# Single edits to a minibinder against the methyltransferase RsmD

The target was the 16S rRNA (guanine(966)-N(2))-methyltransferase RsmD from a Rhodospirillaceae bacterium, with this sequence: MRIVAGANRGAKIITSESRELRPTSDRVRESLFNILDGGRYPNPYRNKLVIDAFAGTGALGLEAISRGASHVIFLEQAVTSLKVLFQNIRSINAQDITTVITGDATQFGQPSYERAGLVMLDPPYESQMGISCIKALKNNGWIGPDTLIVLEHSSKEKVCNPEWIKILDNRRYGSSHLTFMHEMA

The starting design was a 64-residue minibinder: EISEELLKEMEIIAELFLGTTDDSVIEWVKRQLLKLVEALTGKKPTESQKEFITRFVESYLRQN

Co-folded model of the target and the binder:
């Protein structure tokens, strides 16, 4: 697994030893960022705060850093994932522009700077934890009218979005989907 | 000056680095905890909070 583009292009992202087959992350990640850069969404992440919820290895947030995000907040609770995440942050020298939160989003205070431009969530499939995290981030003020929300979920899942969220697009990648969402006007 | 909830988050992070003797890692953990304070409170750390974090990390990582 490698960072696809930007200042850290080609940098390795450490994964668990049983590695992979979990999604073709490089291709899905490249496709996601091509969509984000494609002009349909006005600059969701460059020079902005990005939240990588359920960060795992941190691949999504680290890609955003490589492509010009000003800061990434990673949410991750699993100790084995946290160890890998910190190693990956260090490997690309992103220590000064990243923050790792080991609790859930209900622990966030109000932002000391702008709200997130982009929130990316890759929760355990069929867990409903993604929507719960989105609600918590909204309640604490981290999601606002200009925040783009991207949720990865299984093809078998129905996204049960709150009434204040509009679904903008859905893209399929094998057994998984990316659903793009925004606060309703 | 450090809430019980914030202290718990600090302990979870520090525990991941138990046994390190690498000074650069120790300094990084200090910086990470300062950023954690800012993220969870919405304010930059006070000098008192910075001093507490320094002592906390030194106690947790260097005296184990």
């Amino acid at each position: 697994m490698r960072i696809v583009a930007g200042a850290n292009r080609g940098a390795k992202i450490i994964t668990s030893e049983s590695r992979e087959l979990r999604p073709t992350s490089d291709r899905v990640r490249e496709s996601l960022f091509n969509i984000l850069d494609g002009g349909r969404y006005p600059n969701p992440y460059r020079n902005k705060l990005v939240i990588d919820a359920f960060a795992g290895t941190g691949a999504l947030g680290l890609e955003a850093i490589s492509r010009g995000a000003s800061h990434v907040i990673f949410l991750e609770q699993a100790v084995t994932s946290l160890k890998v995440l910190f190693q990956n942050i260090r490997s690309i020298n992103a220590q000064d522009i990243t923050t790792v939160i080991t609790g859930d989003a209900t622990q966030f205070g109000q932002p000391s700077y702008e709200r997130a431009g982009l929130v990316m969530l890759d929760p355990p499939y069929e867990s409903q934890m993604g929507i719960s995290c989105i609600k918590a981030l909204k309640n604490n003020g981290w999601i606002g009218p200009d925040t783009l929300i991207v949720l990865e979920h299984s093809s078998k899942e129905k996204v049960c979005n709150p009434e204040w969220i509009k679904i903008l697009d859905n893209r399929r990648y094998g057994s998984s989907h990316l659903t793009f969402m925004h606060e309703m006007a | 000056e450090i809430s019980e909830e914030l202290l718990k988050e600090m302990e979870i992070i520090a525990e991941l680095f138990l046994g390190t003797t690498d000074d650069s890692v120790i300094e990084w953990v200090k910086r990470q905890l300062l950023k954690l304070v800012e993220a969870l409170t919405g304010k930059k750390p006070t000098e008192s909070q910075k001093e507490f974090i320094t002592r906390f990390v030194e106690s947790y990582l260097r005296q184990n």

The site comprised a target helix bearing L82, K83, F86, I89 and R90, a strand running from T98 to I101, and the neighbouring loops. Helix 1 of the binder lay against the target helix and the loop at T102, while helix 2 reached from the target helix across the strand to the loop spanning Q107 to S112. All structures and changes in binding were predicted by computation, and none was confirmed by measurement. Each variant carried one edit and was compared with the working design, the best design up to that point.

(1) After L16K, the binder was predicted to bind far more loosely, and the edit was dropped. L16, in binder helix 1, had rested against L82, K83 and F86 of the target helix. With lysine, the binder could not be placed reliably on the target. A positive charge was probably ill suited to this largely nonpolar patch, particularly beside target K83.

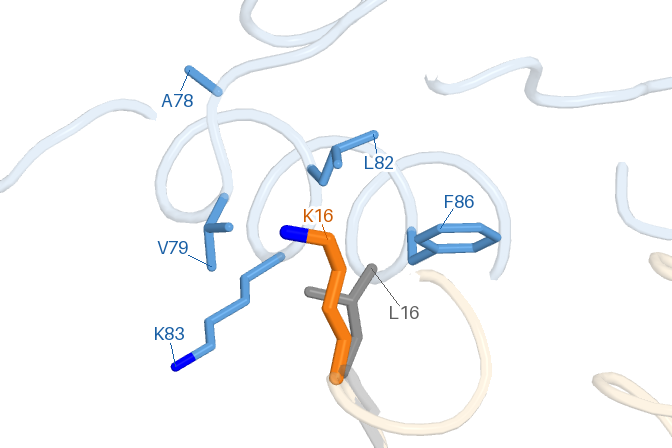
L16K laid onto the earlier design's pose, with the old side chain in gray, the new one in orange and target A78, V79, L82, K83 and F86 in blue. Here and below, any dashes link polar atoms that lie close in one sampled model; the description keeps to bonds found in a majority of the models.

(2) F17T produced much weaker predicted binding and was discarded. The ring of F17, also in helix 1, had met that of target F86, whereas the threonine variant had no dependable bound structure. A short, polar side chain presumably could not replace the aromatic contact, and threonine is also a poorer helix former.

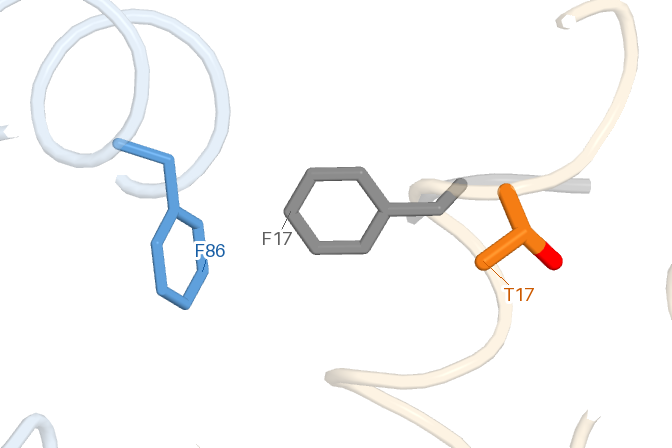
F17T beside target F86.

(3) When I13V was made, recognition of the target was expected to deteriorate, so isoleucine stayed. I13 in helix 1 had only grazed target F86, V100 and T102, while valine settled against F86. The contacts did not explain the loss.

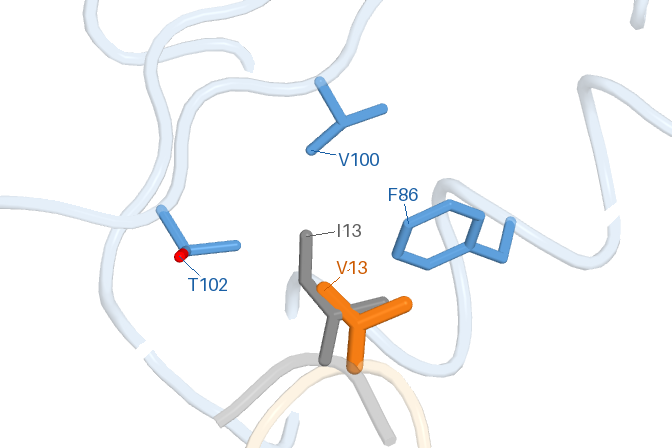
I13V with target F86, V100 and T102.

(4) With Q32M applied, modelled binding was roughly maintained, and the working design kept glutamine. Q32 in helix 2 had lain against target F86 and V100 and formed a hydrogen bond with the V100 backbone. Methionine retained only the contact with F86. The hydrogen bond thus appeared dispensable, perhaps because a flexible, nonpolar side chain of similar size compensated for it.

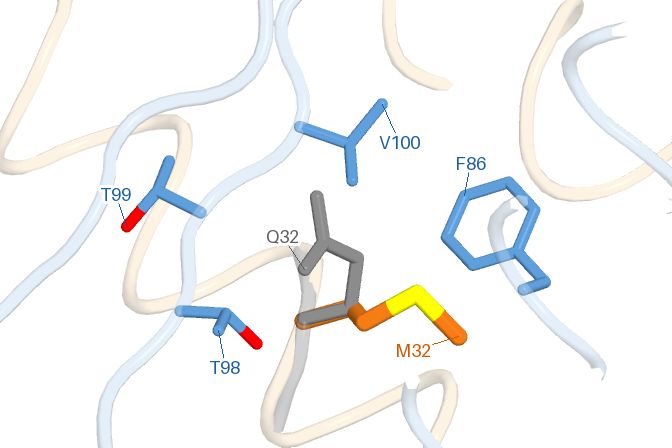
Q32M with target F86, T98, T99 and V100.

(5) After Q32F, the binder was computed to bind more loosely, and the edit was not kept. Phenylalanine touched target F86, Q95, T99 and V100 but lacked glutamine's hydrogen bond to V100. Elsewhere, binder I13 gained contact with target F86, while binder K35 lost its hydrogen bonds to the target backbone at Q95 and D96. The rigid ring may have shifted helix 2 enough to disturb these polar contacts.

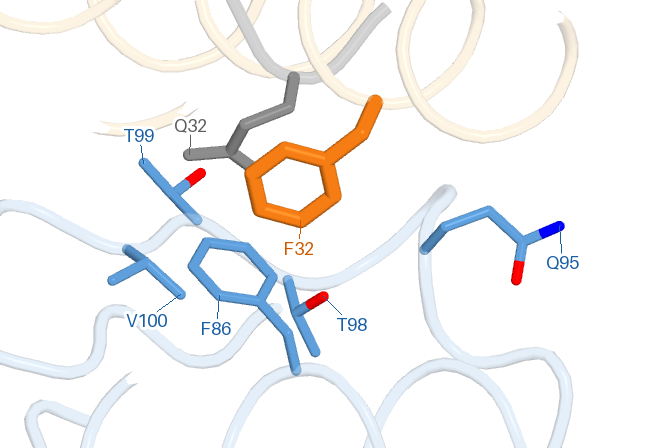
Q32F with target F86, Q95, T98, T99 and V100.

(6) What Q32R produced was far weaker predicted binding, and glutamine was retained. No reliable complex emerged to show what became of the contacts with target F86 and V100. Arginine was probably too long for the space between the target helix and strand, where its charge would also be costly to bury.

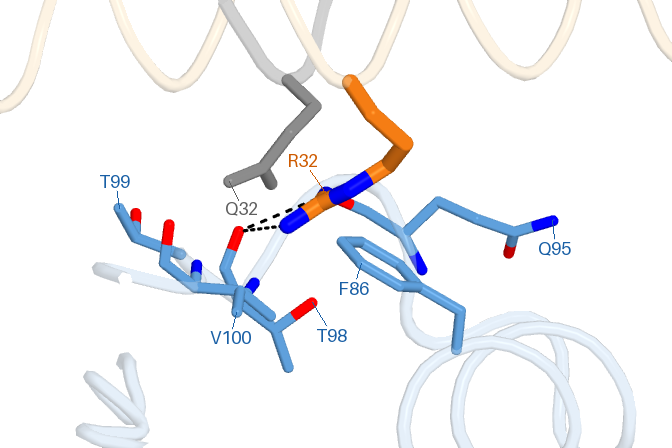
Q32R near target F86, Q95, T98, T99 and V100.

(7) When D22I was made, predicted recognition of the target deteriorated sharply, and the edit was rejected. D22, in the loop between binder helices 1 and 2, had formed a salt bridge with target R90. Isoleucine cannot make that pairing, and the variant's position on the target was uncertain. Loss of the charge was a plausible cause, although a branched, nonpolar residue might also have reshaped the loop.

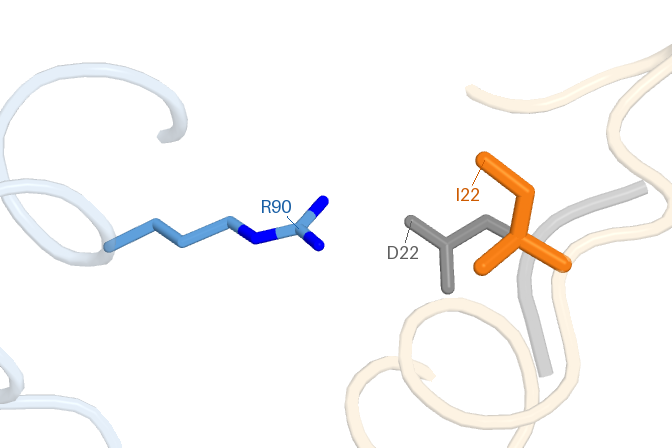
D22I beside target R90.

(8) With Q32W applied, computed binding was greatly reduced, and the working design stood. Whereas glutamine had fitted against target F86 and V100, tryptophan gave no trustworthy bound arrangement. Together with the methionine, phenylalanine and arginine variants, this suggested a size limit at binder position 32.

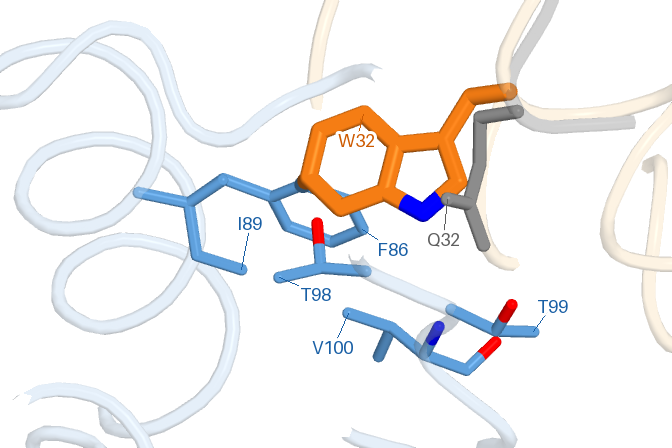
Q32W with target F86, I89, T98, T99 and V100.

(9) After K43N, the binder was expected to bind about as before, and the edit was not carried forward. Position 43 lay in the binder loop after helix 2, and neither lysine nor asparagine made lasting contact with the target, which probably explained the tolerance. Binder I13 gained contact with target F86 without evident benefit.

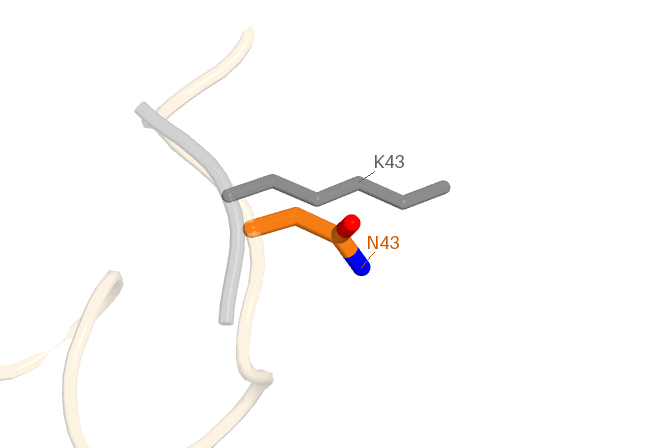
K43N, with no target residue close enough to be drawn.

(10) K35E produced weaker modelled binding and was dropped. K35 in helix 2 had donated hydrogen bonds to the backbone of target Q95 and D96 while lying along D96 and T99. Glutamate kept only the T99 contact. A carboxylate cannot donate to backbone carbonyls, and it may also have been repelled by target D96.

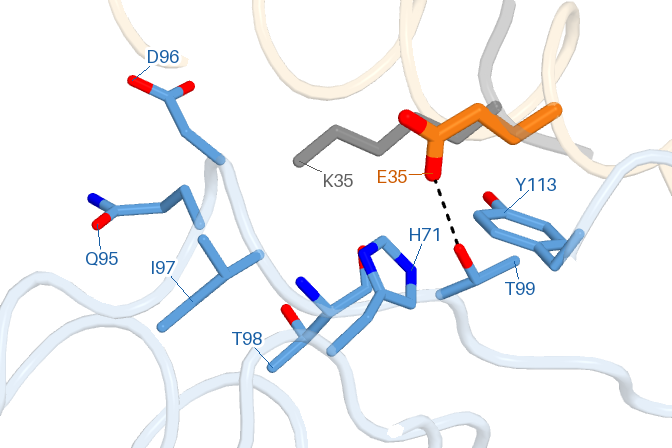
K35E with target H71, Q95 to T99, and Y113.

(11) When E9D was made, recognition of the target was predicted to deteriorate greatly, so glutamate remained. E9 in helix 1 had rested on target T102 and formed hydrogen bonds with its side chain and with the backbone of T102 and G103. The aspartate variant could not be positioned with confidence. Because the charge was conserved, the likely cause was reach, aspartate being one methylene group shorter.

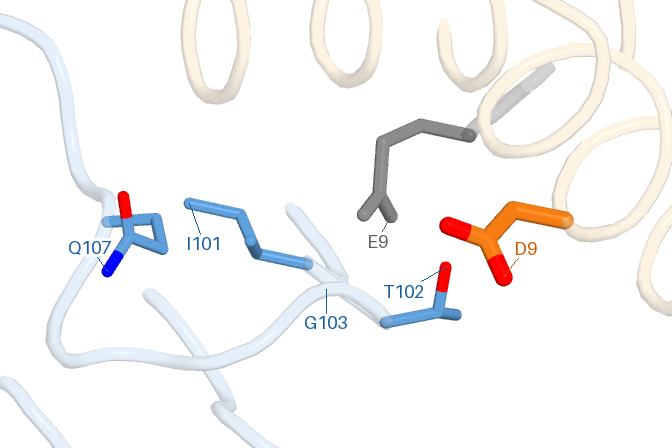
E9D with target I101, T102, G103 and Q107.

(12) With F17Y applied, predicted binding was severely reduced, and the edit was discarded. Tyrosine added only a hydroxyl to the ring that had contacted target F86, yet no reliable complex resulted. The hydroxyl may have lacked room or a hydrogen-bonding partner. Taken with F17T, this pointed to a need for a nonpolar side chain at binder position 17.

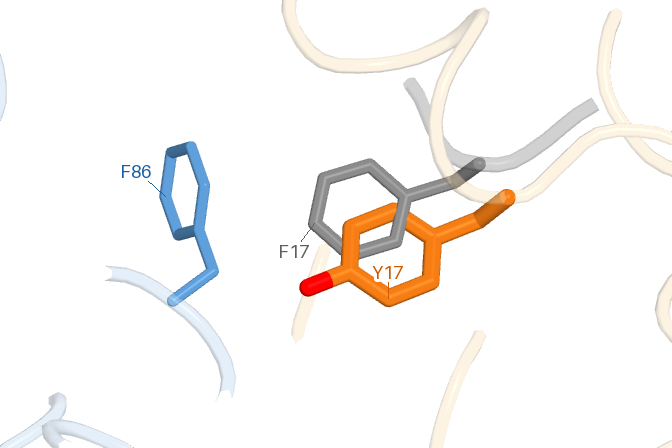
F17Y beside target F86.

(13) After K35Y, the binder was computed to bind much more loosely, and lysine was kept. The variant had no well-defined placement on the target. A stiff, uncharged ring probably could not follow the path of lysine to the backbone of target Q95 and D96, and its bulk might explain why it fared worse than glutamate.

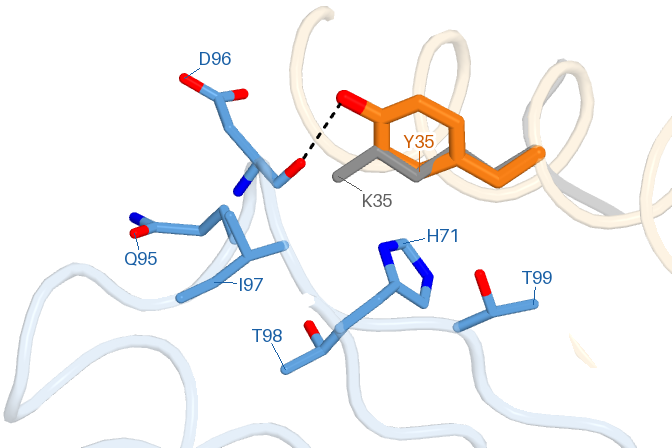
K35Y with target H71 and Q95 to T99.

(14) What A39V produced was far tighter predicted binding, and this variant became the working design. A39, near the end of helix 2, had only brushed target T99, I101, G109 and W142. Valine nestled against target I101, F108 and W142, and its backbone formed a hydrogen bond with that of G109. Its added methyl groups probably filled a hydrophobic recess that alanine had left mostly empty. The gain came despite the loss of the hydrogen bond from binder K35 to target Q95.

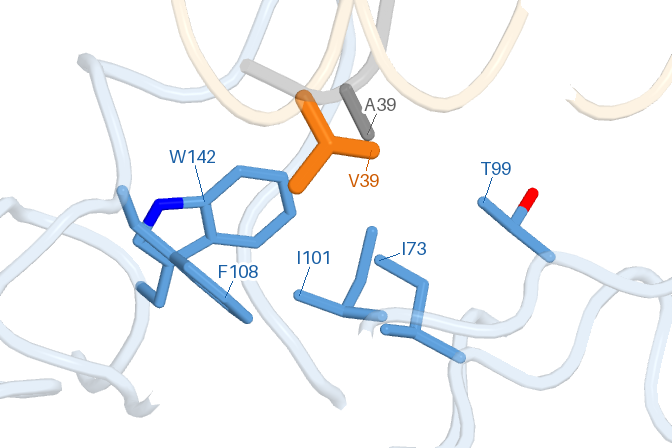
A39V with target I73, T99, I101, F108 and W142.

(15) When L36A was made, computed recognition of the target improved, and the edit joined A39V in the working design. L36 in helix 2 had pressed against target I101, whereas alanine scarcely reached T99 and I101. However, binder E5 gained contact with target Q107, binder E9 gained contact with target I101, and binder K35 recovered its hydrogen bond to target Q95. Removing bulk one turn from V39 may have let both binder helices settle more closely. The edit was not tested without V39.

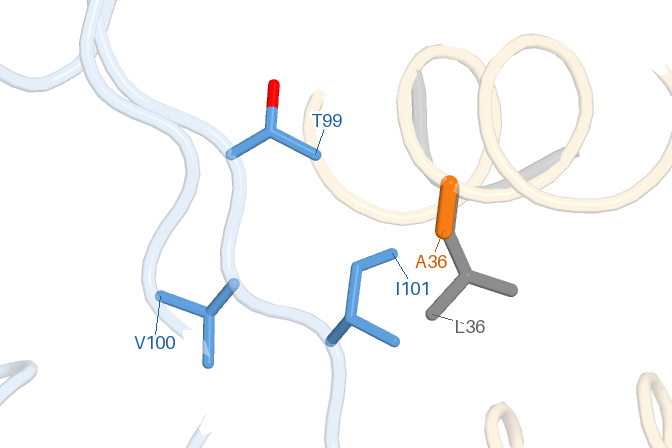
L36A with target T99, V100 and I101.

(16) With E38D applied, predicted binding was essentially maintained, and the edit was not adopted. At this helix 2 position, aspartate preserved the hydrogen bond that glutamate had made with target S112. Binder E5 lost contact with target Q107, and binder K35 lost its hydrogen bond to target D96, at no clear cost. In contrast to position 9, the shorter acid apparently had sufficient reach.

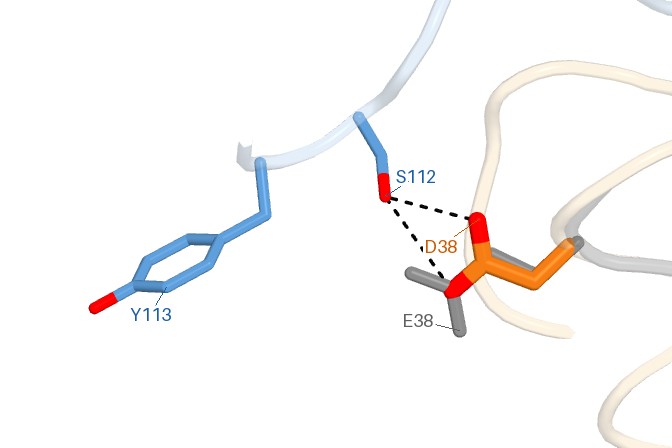
E38D with target S112 and Y113.

(17) After Q32N, the binder was predicted to bind much as before, and glutamine stayed. Asparagine kept both the contact with target V100 and the hydrogen bond to its backbone, but no longer lay against F86 or T99. Binder K35 gained contact with target H71 and lost its hydrogen bond to Q95, while binder L40 lost contact with target I101. Position 32 seemed to tolerate a smaller side chain more readily than a larger one.

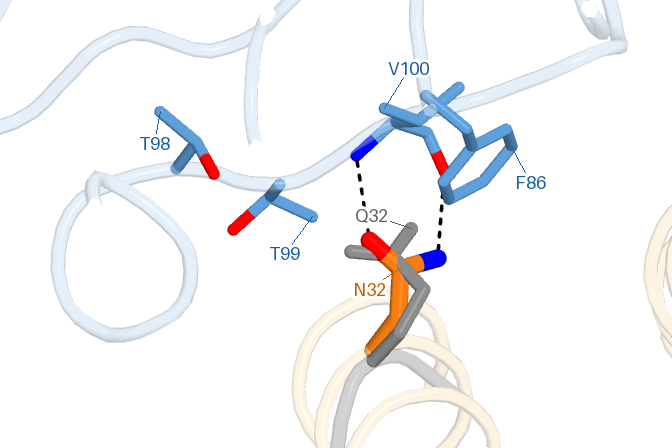
Q32N with target F86, T98, T99 and V100.

The best design overall was L36A+A39V, which had a confidently modelled interface and was predicted to bind far more tightly than the starting design. Its sequence was: EISEELLKEMEIIAELFLGTTDDSVIEWVKRQLLKAVEVLTGKKPTESQKEFITRFVESYLRQN

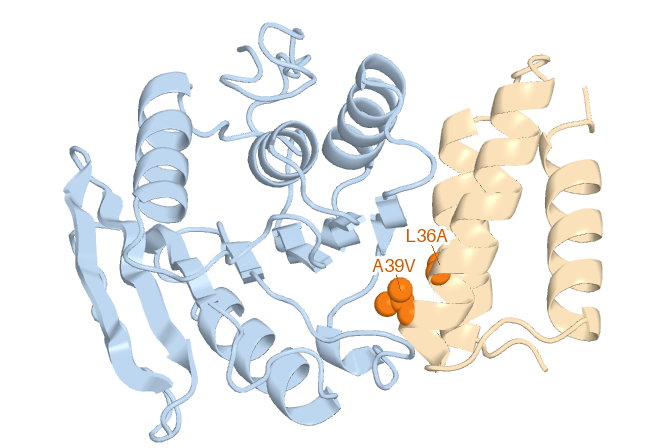
The final complex, with the target in pale blue, the binder in pale orange and the side chains changed by L36A+A39V as orange spheres.

The predictions favored a binder anchored on two nonpolar regions of the target. Around target F86, they favored leucine at binder position 16, phenylalanine at 17 and isoleucine over valine at 13. In the recess formed by target I73, I101, F108 and W142, they favored valine at binder position 39, accompanied by a small residue, alanine, at 36. Binder W28, R31 and L40 also contacted the target but were never varied.

Among the polar contacts, the predictions favored the full length of binder E9 for target T102 and G103, the acidic binder D22 opposite target R90, and the flexible, positive binder K35 for the target backbone around D96. Binder position 32 accepted glutamine, methionine or asparagine, position 38 either acid, and position 43 lysine or asparagine. They disfavored a positive charge at binder position 16, hydroxyl-bearing residues at 17, a shortened acid at 9, a nonpolar replacement at 22, aromatic residues or arginine at 32, and acidic or aromatic residues at 35.